The target is a Bacillaceae protein containing a C-terminal B3-like DNA-binding domain of the NgoFVII type II restriction endonuclease kind.

Target sequence: MPRSGQYFDVELKRAHLNWGTEGASRSVYRRNEYEVYIPISMDNARRYTIRPGELFHCTSADGFFHGPLKATGSQGKLLEYGKNFHKEGDLRALGYWLKDRHNAREGDIVRVEFTGENSILLQFLRA

Starting nanobody, numbered sequentially along the chain: QVQLQESGGGLVQAGGSLRLSCAASGSISDITMMGWYRQAPGKEREFVAGILISGETLYADSVKGRFTISRDNDTVYLQMNSLKPEDTAVYYCAAIPGDGRFIPRDYRYWGQGTQVTVSS

Predicted structure:
């Protein structure tokens, strides 16, 4: 499906917001409280063909978040789809946006909107 | 409540220019970004350009270098140069609040649209 102008909404869960402190990770290290992620559902990863390692130019509508957003991890029968969004090179950047800028809670929503083939606009939506 | 009023659409020959305007009124203090989307017949609505309250601008790849978004107070403009037949669409103004609480469906405000037709 073409990307531009399309979006999907992600309801934030405890696991997403506490990934840095409570996540069941392959890492043996305790992560920082600002390390959060935005999950990509299998349906959305397939619908928009989001590949592991794919990079997007990204800005939040409030101007707080900038930089490359990366589809990390893999999912799907052939591991052909990306699983989570993080800022490339900075696992805390989304946490600063969601926790410090917005005081995000479980149930709040992030809208992931494609503004081009390789561009995303993020919008925070408080429930 | 935010109301958006577009103007400036019309018919133009390929290579020509048009300037769209979008005047915002109402409860606009919470708006962090305004922008333009377009929809051609039989296609999905697509992002064209946006301007954040900081002045930062965003452009779709298909319009970079040809379109310029700007803002003067509560009015946003889209200068469209070097127009091509594939730019033919209804252009919609949009306003995005910083916090989506208590806004209508789609969590943003839309204008009624203005037709742009580019003849070959």
């Amino acid at each position: 499906m073409p990307r531009s102008g399309q979006y999907f909404d992600v309801e934030l869960k405890r696991a997403h917001l506490n990934w840095g402190t409570e996540g069941a990770s392959r890492s043996v290290y305790r992560r920082n409280e600002y390390e959060v992620y935005i999950p990509i559902s299998m349906d959305n990863a397939r619908r928009y063909t989001i590949r592991p390692g794919e990079l997007f130019h990204c800005t939040s509508a409030d101007g707080f978040f900038h930089g490359p957003l990366k589809a990390t991890g893999s999912q799907g029968k052939l591991l052909e789809y990306g699983k989570n969004f993080h800022k490339e090179g900075d696992l805390r950047a989304l946490g600063y946006w969601l926790k410090d800028r917005h005081n995000a809670r479980e149930g709040d929503i992030v809208r992931v909107e494609f503004t081009g083939e390789n561009s995303i606009l993020l919008q925070f939506l408080r429930a | 409540q935010v109301q958006l009023q577009e103007s400036g659409g019309g018919l133009v020959q390929a290579g020509g220019s048009l300037r769209l305007s979008c005047a915002a009124s109402g409860s606009i203090s919470d708006i962090t970004m305004m922008g333009w989307y377009r929809q051609a017949p039989g296609k999905e609505r697509e992002f064209v350009a946006g301007i954040l309250i900081s002045g930062e601008t965003l452009y779709a790849d298909s319009v970079k270098g040809r379109f310029t978004i700007s803002r003067d107070n509560d009015t946003v403009y889209l200068q469209m140069n070097s127009l091509k037949p594939e730019d033919t669409a209804v252009y919609y103004c949009a306003a995005i609040p910083g916090d989506g609480r208590f806004i209508p469906r789609d969590y943003r405000y839309w204008g009624q649209g203005t037709q742009v037709t580019v003849s070959s």

Nothing here is measured: every structure and binding outcome is a computed prediction.

The first candidate carries L52→R and R108→K. The nanobody's L52, in CDR2, grazes target T59, S60, A61 and G63. Its R108, in CDR3, forms a salt bridge with target E113 and a hydrogen bond with Q123, close to the like-charged R111. Where does this candidate stand in predicted binding relative to its parent, the best design so far?

Far behind, with no reliable binding pose. Lysine keeps the charge but may not bridge both partners as arginine does, and R52 may suit its uncharged surroundings poorly. Either could be responsible.

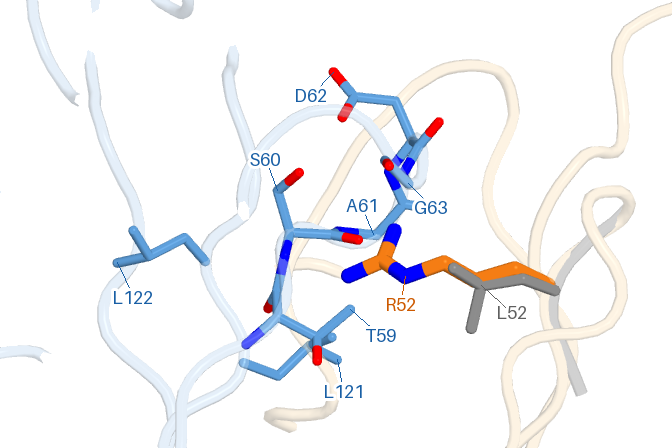
L52→R near target T59, A61 and G63, with the old side chain gray, the new one orange and target residues blue. In every panel, a dashed line is a polar contact in that particular model; only those that persist from model to model count as bonds in the text.

I103→R and R105→S change two CDR3 residues that make no lasting contact with the target. Are they a predicted upgrade?

Yes, and this candidate becomes the parent. Neither new residue holds onto the target, so contacts do not explain the gain.

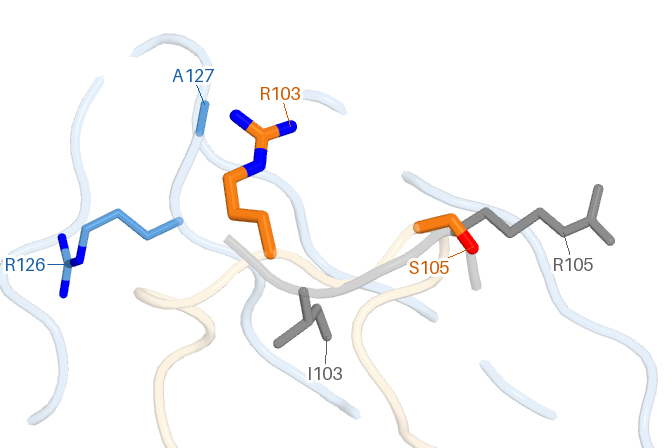
I103→R and R105→S, with target R126 and A127.

In CDR3, I96→H replaces a side chain resting against target A61 and Q123, while R108→Y replaces the partner of target E113 and Q123. Does the modelled nanobody become less sticky?

Yes, much less, and its placement becomes uncertain. Histidine brings a polar ring to a snug contact and tyrosine cannot form the salt bridge, so both are plausible causes.

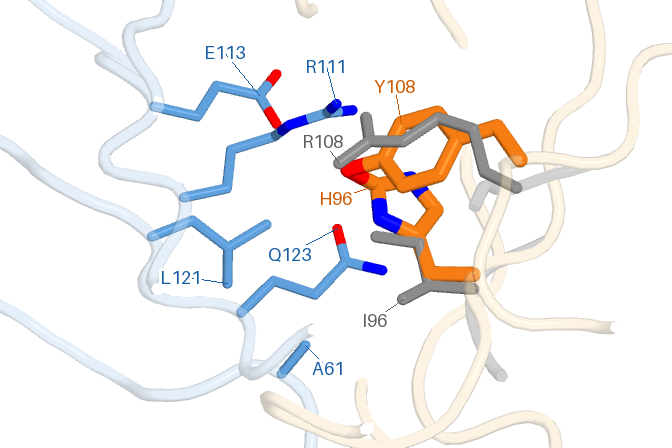
I96→H and R108→Y, with target A61, E113 and Q123.

M33→V alters a CDR1 residue lying against target A61 and L121, and R108→S alters the arginine bonded to target E113 and Q123. Predicted gain, loss or no change?

A large loss, leaving no dependable pose. Both replacements are shorter and may fail to reach the original partners.

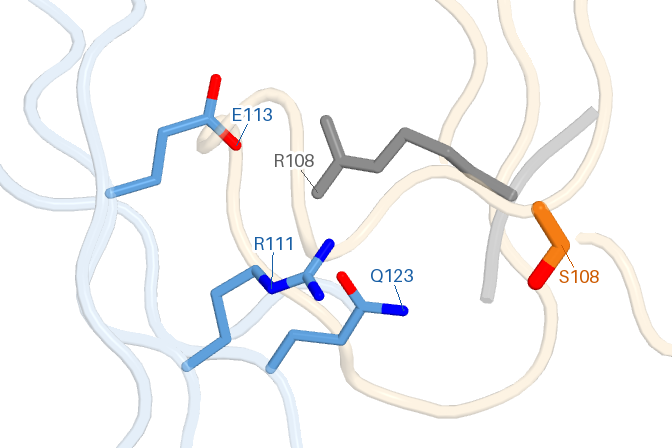
R108→S, with target R111, E113 and Q123.

E56→R changes a CDR2 glutamate that hydrogen-bonds to target T59 and H66. G98→A changes a CDR3 glycine that brushes target D62, R101 and H102. Is the pair expected to improve or spoil binding?

To spoil it badly, and no trustworthy complex emerges. Arginine cannot accept hydrogen bonds as glutamate does, and even alanine may restrict a backbone shape that glycine allows.

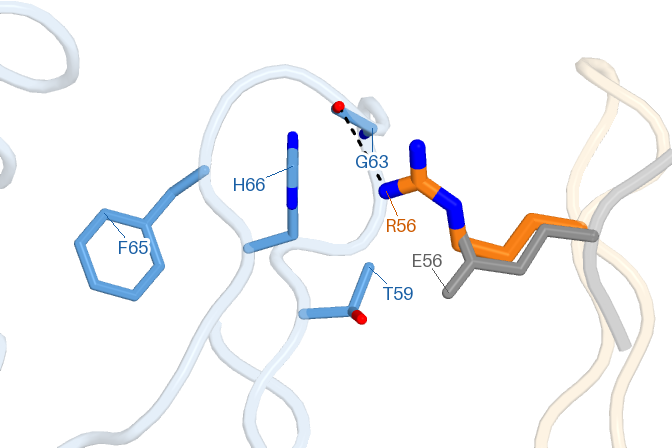
E56→R, with target T59 and H66.

M33→F changes the CDR1 contact with target A61 and L121, and F102→R changes a CDR3 residue with no persistent target contact. Where does this candidate stand against the parent in predicted binding?

Ahead, so both mutations are carried forward. F33 keeps the same partners, while R102 lies against target I109 and forms a backbone-to-backbone hydrogen bond with target R126. The nanobody's L52 now settles against T59 and A61, and its G98 backbone bonds to target R101. The ring may fill the nonpolar patch better, and CDR3 may be more firmly anchored, but the two effects cannot be separated.

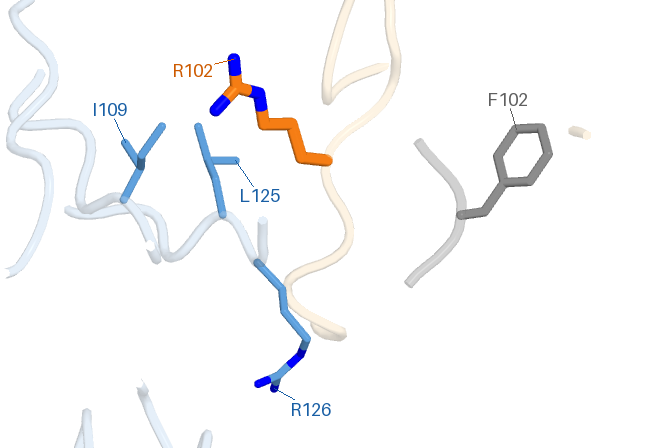
F102→R, with target I109, L125 and R126.

D30→R affects a CDR1 residue without a regular target partner. G98→L affects the glycine whose backbone bonds to R101 in a target helix. Is this an upgrade in predicted binding?

No, it is a downgrade. R30 finds no steady partner either, and L98 only grazes R101. The nanobody's F33 and L52 lose their packing on target A61, although its F47 gains a backbone hydrogen bond to target S4. Bulk at position 98 may nudge the nanobody out of place.

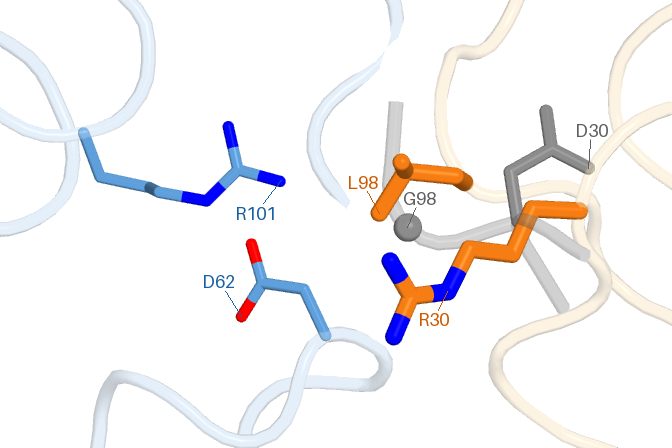
G98→L and D30→R, with target D62 and R101.

In CDR2, L52→M replaces the leucine packed against target T59 and A61, and L58→Y replaces one that skims target T59 and L121. Is the nanobody predicted to become less sticky?

Yes, far less, with no convincing pose. Methionine is more flexible than leucine and tyrosine is bulkier, so either might disturb the fit around T59.

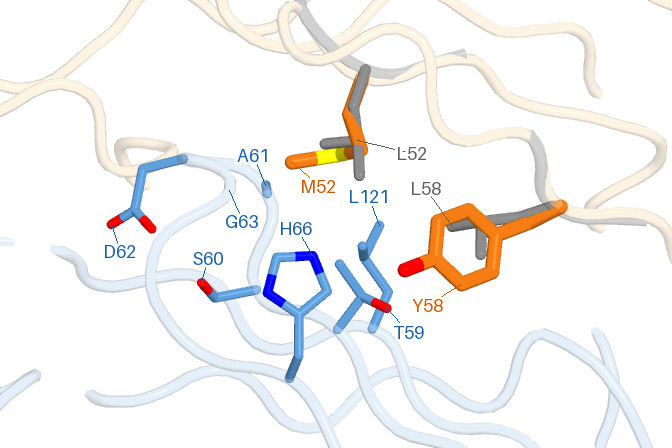
L52→M and L58→Y, with target T59, A61 and L121.

T32→I changes a CDR1 threonine that hydrogen-bonds to the backbone of target A61 and leans on D62. R102→G changes the CDR3 residue that contacts target I109 and R126. Gain, loss or no change in the prediction?

A large loss, and the pose is no longer credible. Isoleucine lacks threonine's hydroxyl. Glycine could still make the backbone bond, but it offers no side chain to I109 and may loosen the loop.

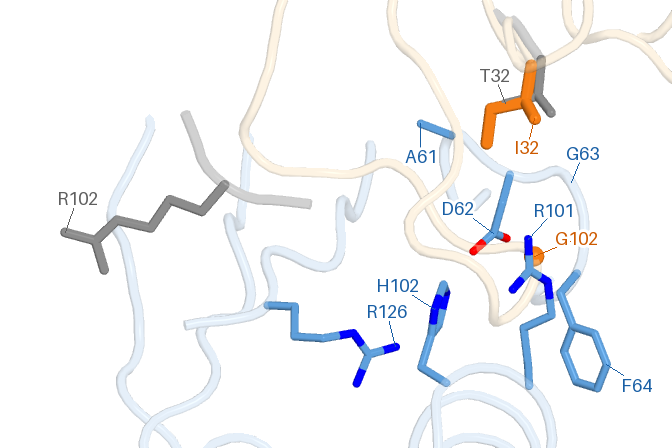
T32→I and R102→G, with target A61, D62 and R126.

G98→R and D99→W are neighbors in CDR3, where the glycine's backbone bonds to target R101 and the aspartate just brushes that same residue. Should they improve or spoil modelled binding?

They spoil it severely. W99 packs against target H102, but R98 sits near the positive charge of target R101, and the backbone bond is gone. Repulsion may add to the cost of giving up glycine.

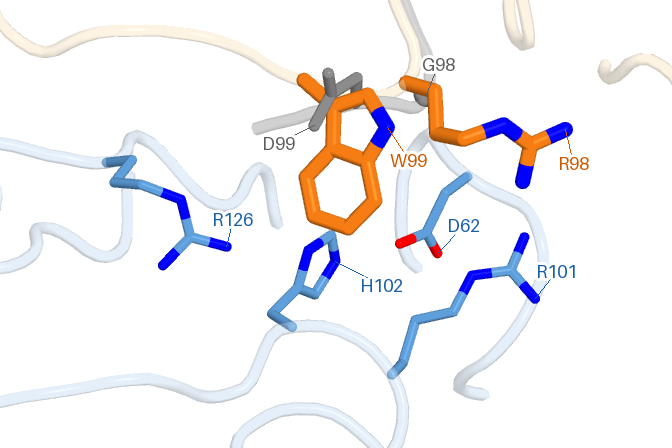
G98→R and D99→W, with target D62, R101 and H102.

F33→Y adds a hydroxyl to the CDR1 ring touching target A61 and L121. I96→V trims the CDR3 side chain touching target A61 and Q123. Where does predicted binding stand relative to the parent?

Far behind, without a reliable pose. Both changes are small, which suggests that the packing around A61 tolerates little added polarity, little empty space, or neither.

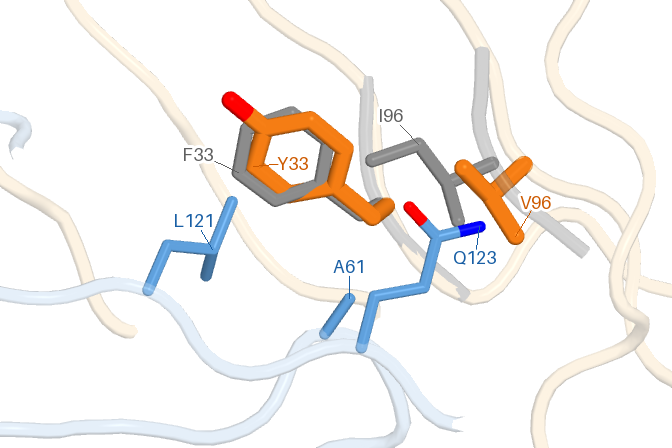
F33→Y and I96→V, with target A61, L121 and Q123.

G98→D changes the CDR3 residue bonded to target R101, and R108→Y changes the one bonded to target E113 and Q123. Is the combination a computed upgrade?

No, it is a downgrade. D98 forms a salt bridge with R101 but also approaches the negative target D62. Y108 hydrogen-bonds to E113 and Q123 and packs on R111 and Q123, so tyrosine can fit here, though without a salt bridge. The nanobody's L52 also loses its packing on T59, and its I96 on A61. The new contacts apparently do not repay these losses.

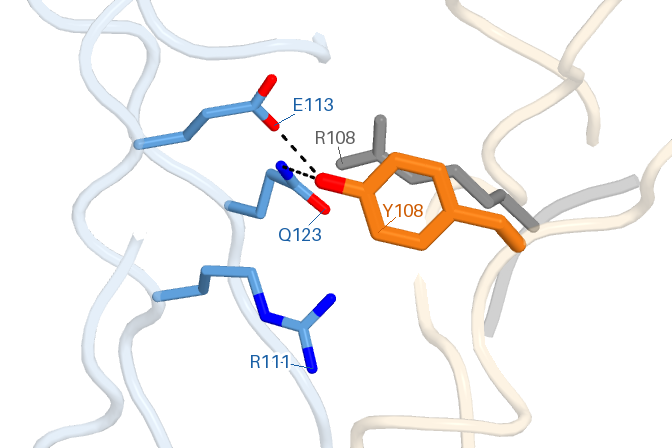
R108→Y, with target R111, E113 and Q123.

L58→N replaces the CDR2 leucine lightly touching target T59 and L121, and G98→N replaces the glycine bonded to target R101. Does the nanobody become less sticky in the model?

Yes, much less, and it has no well-defined placement. Even an uncharged side chain may crowd position 98, though losing the nonpolar leucine could matter too.

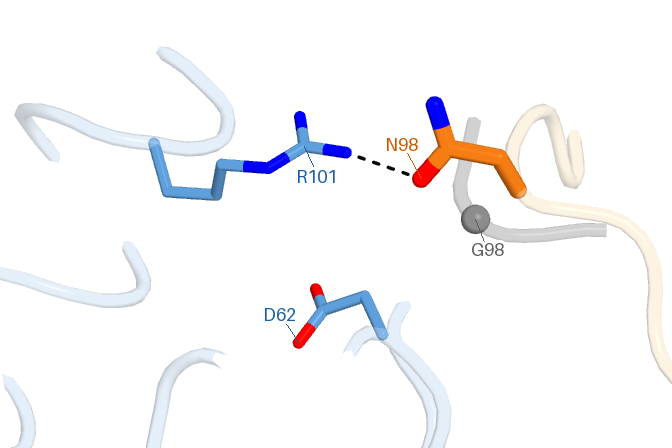
G98→N, with target D62 and R101.

Y59→I alters a CDR2 residue in slight contact with target T115, while G98→P alters the CDR3 backbone that bonds to target R101. Predicted gain, loss or no change?

A large loss. I59 has no lasting contact, and P98 only skims target R101, H102 and F124. The nanobody's D99 gains a hydrogen bond to H102, but its F33 loses its packing on target A61. Proline's rigid backbone probably reshapes the loop.

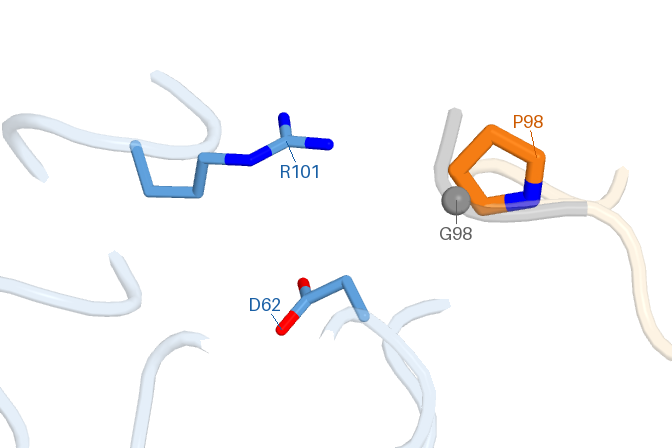
G98→P, with target D62 and R101.

F33→K replaces the CDR1 ring on target A61 and L121, and G98→Y replaces the CDR3 glycine beside target R101. Are they expected to improve or spoil binding?

To spoil it greatly, with no dependable complex. Lysine would bring charge to a nonpolar patch, and tyrosine would add bulk where even small replacements have accompanied losses.

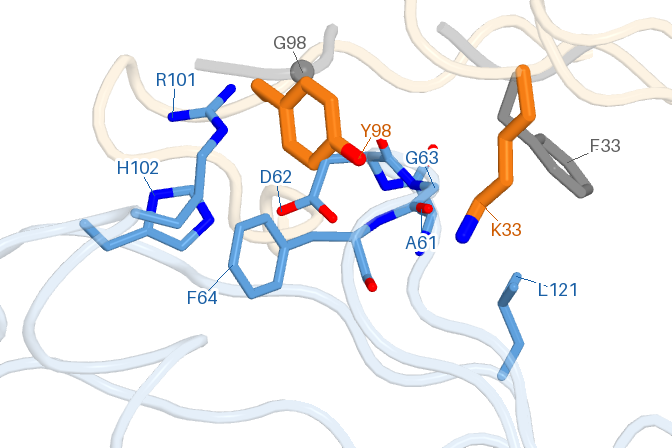
F33→K and G98→Y, with target A61, R101 and L121.

The best design overall carries M33→F, F102→R, I103→R and R105→S, and is predicted to bind far better than the starting nanobody, in a well-defined pose.

Its sequence: QVQLQESGGGLVQAGGSLRLSCAASGSISDITFMGWYRQAPGKEREFVAGILISGETLYADSVKGRFTISRDNDTVYLQMNSLKPEDTAVYYCAAIPGDGRRRPSDYRYWGQGTQVTVSS

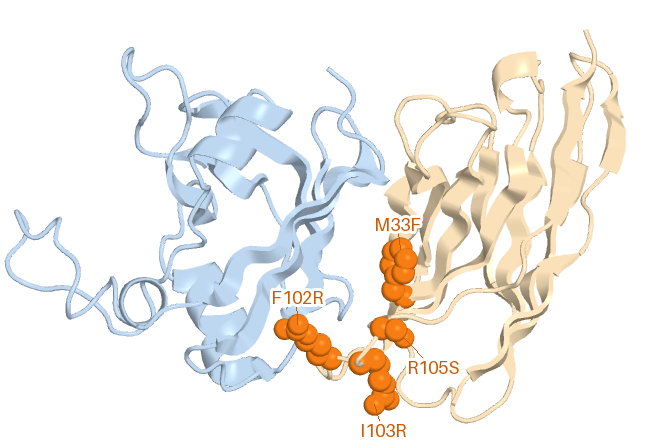
The final complex, with the target pale blue, the nanobody pale orange and side chains that differ from the start as orange spheres.

The predictions favor close nonpolar packing around target A61 and its neighbors T59, L121 and Q123, supplied by the nanobody's F33, L52 and I96. Around this core they favor a hydroxyl at nanobody position 32 for the A61 backbone, glutamate at 56 for target T59 and H66, and arginine at 108 for target E113 and Q123. The nanobody's Y37, F47 and Y107, never varied, contact target E113, T115 and R111 respectively.

In CDR3, they favor glycine at 98, bonded through its backbone to target R101, and arginine at 102, lying along target I109 and R126. Arginine at 103 and serine at 105 help as a pair without steady contact.

They disfavor any tested side chain at 98, charge or added polarity in the core, shortened packing residues and replacement of R108. Every candidate carries two mutations, so these preferences are inferred from pairs, with the most repeated support for keeping G98 and R108.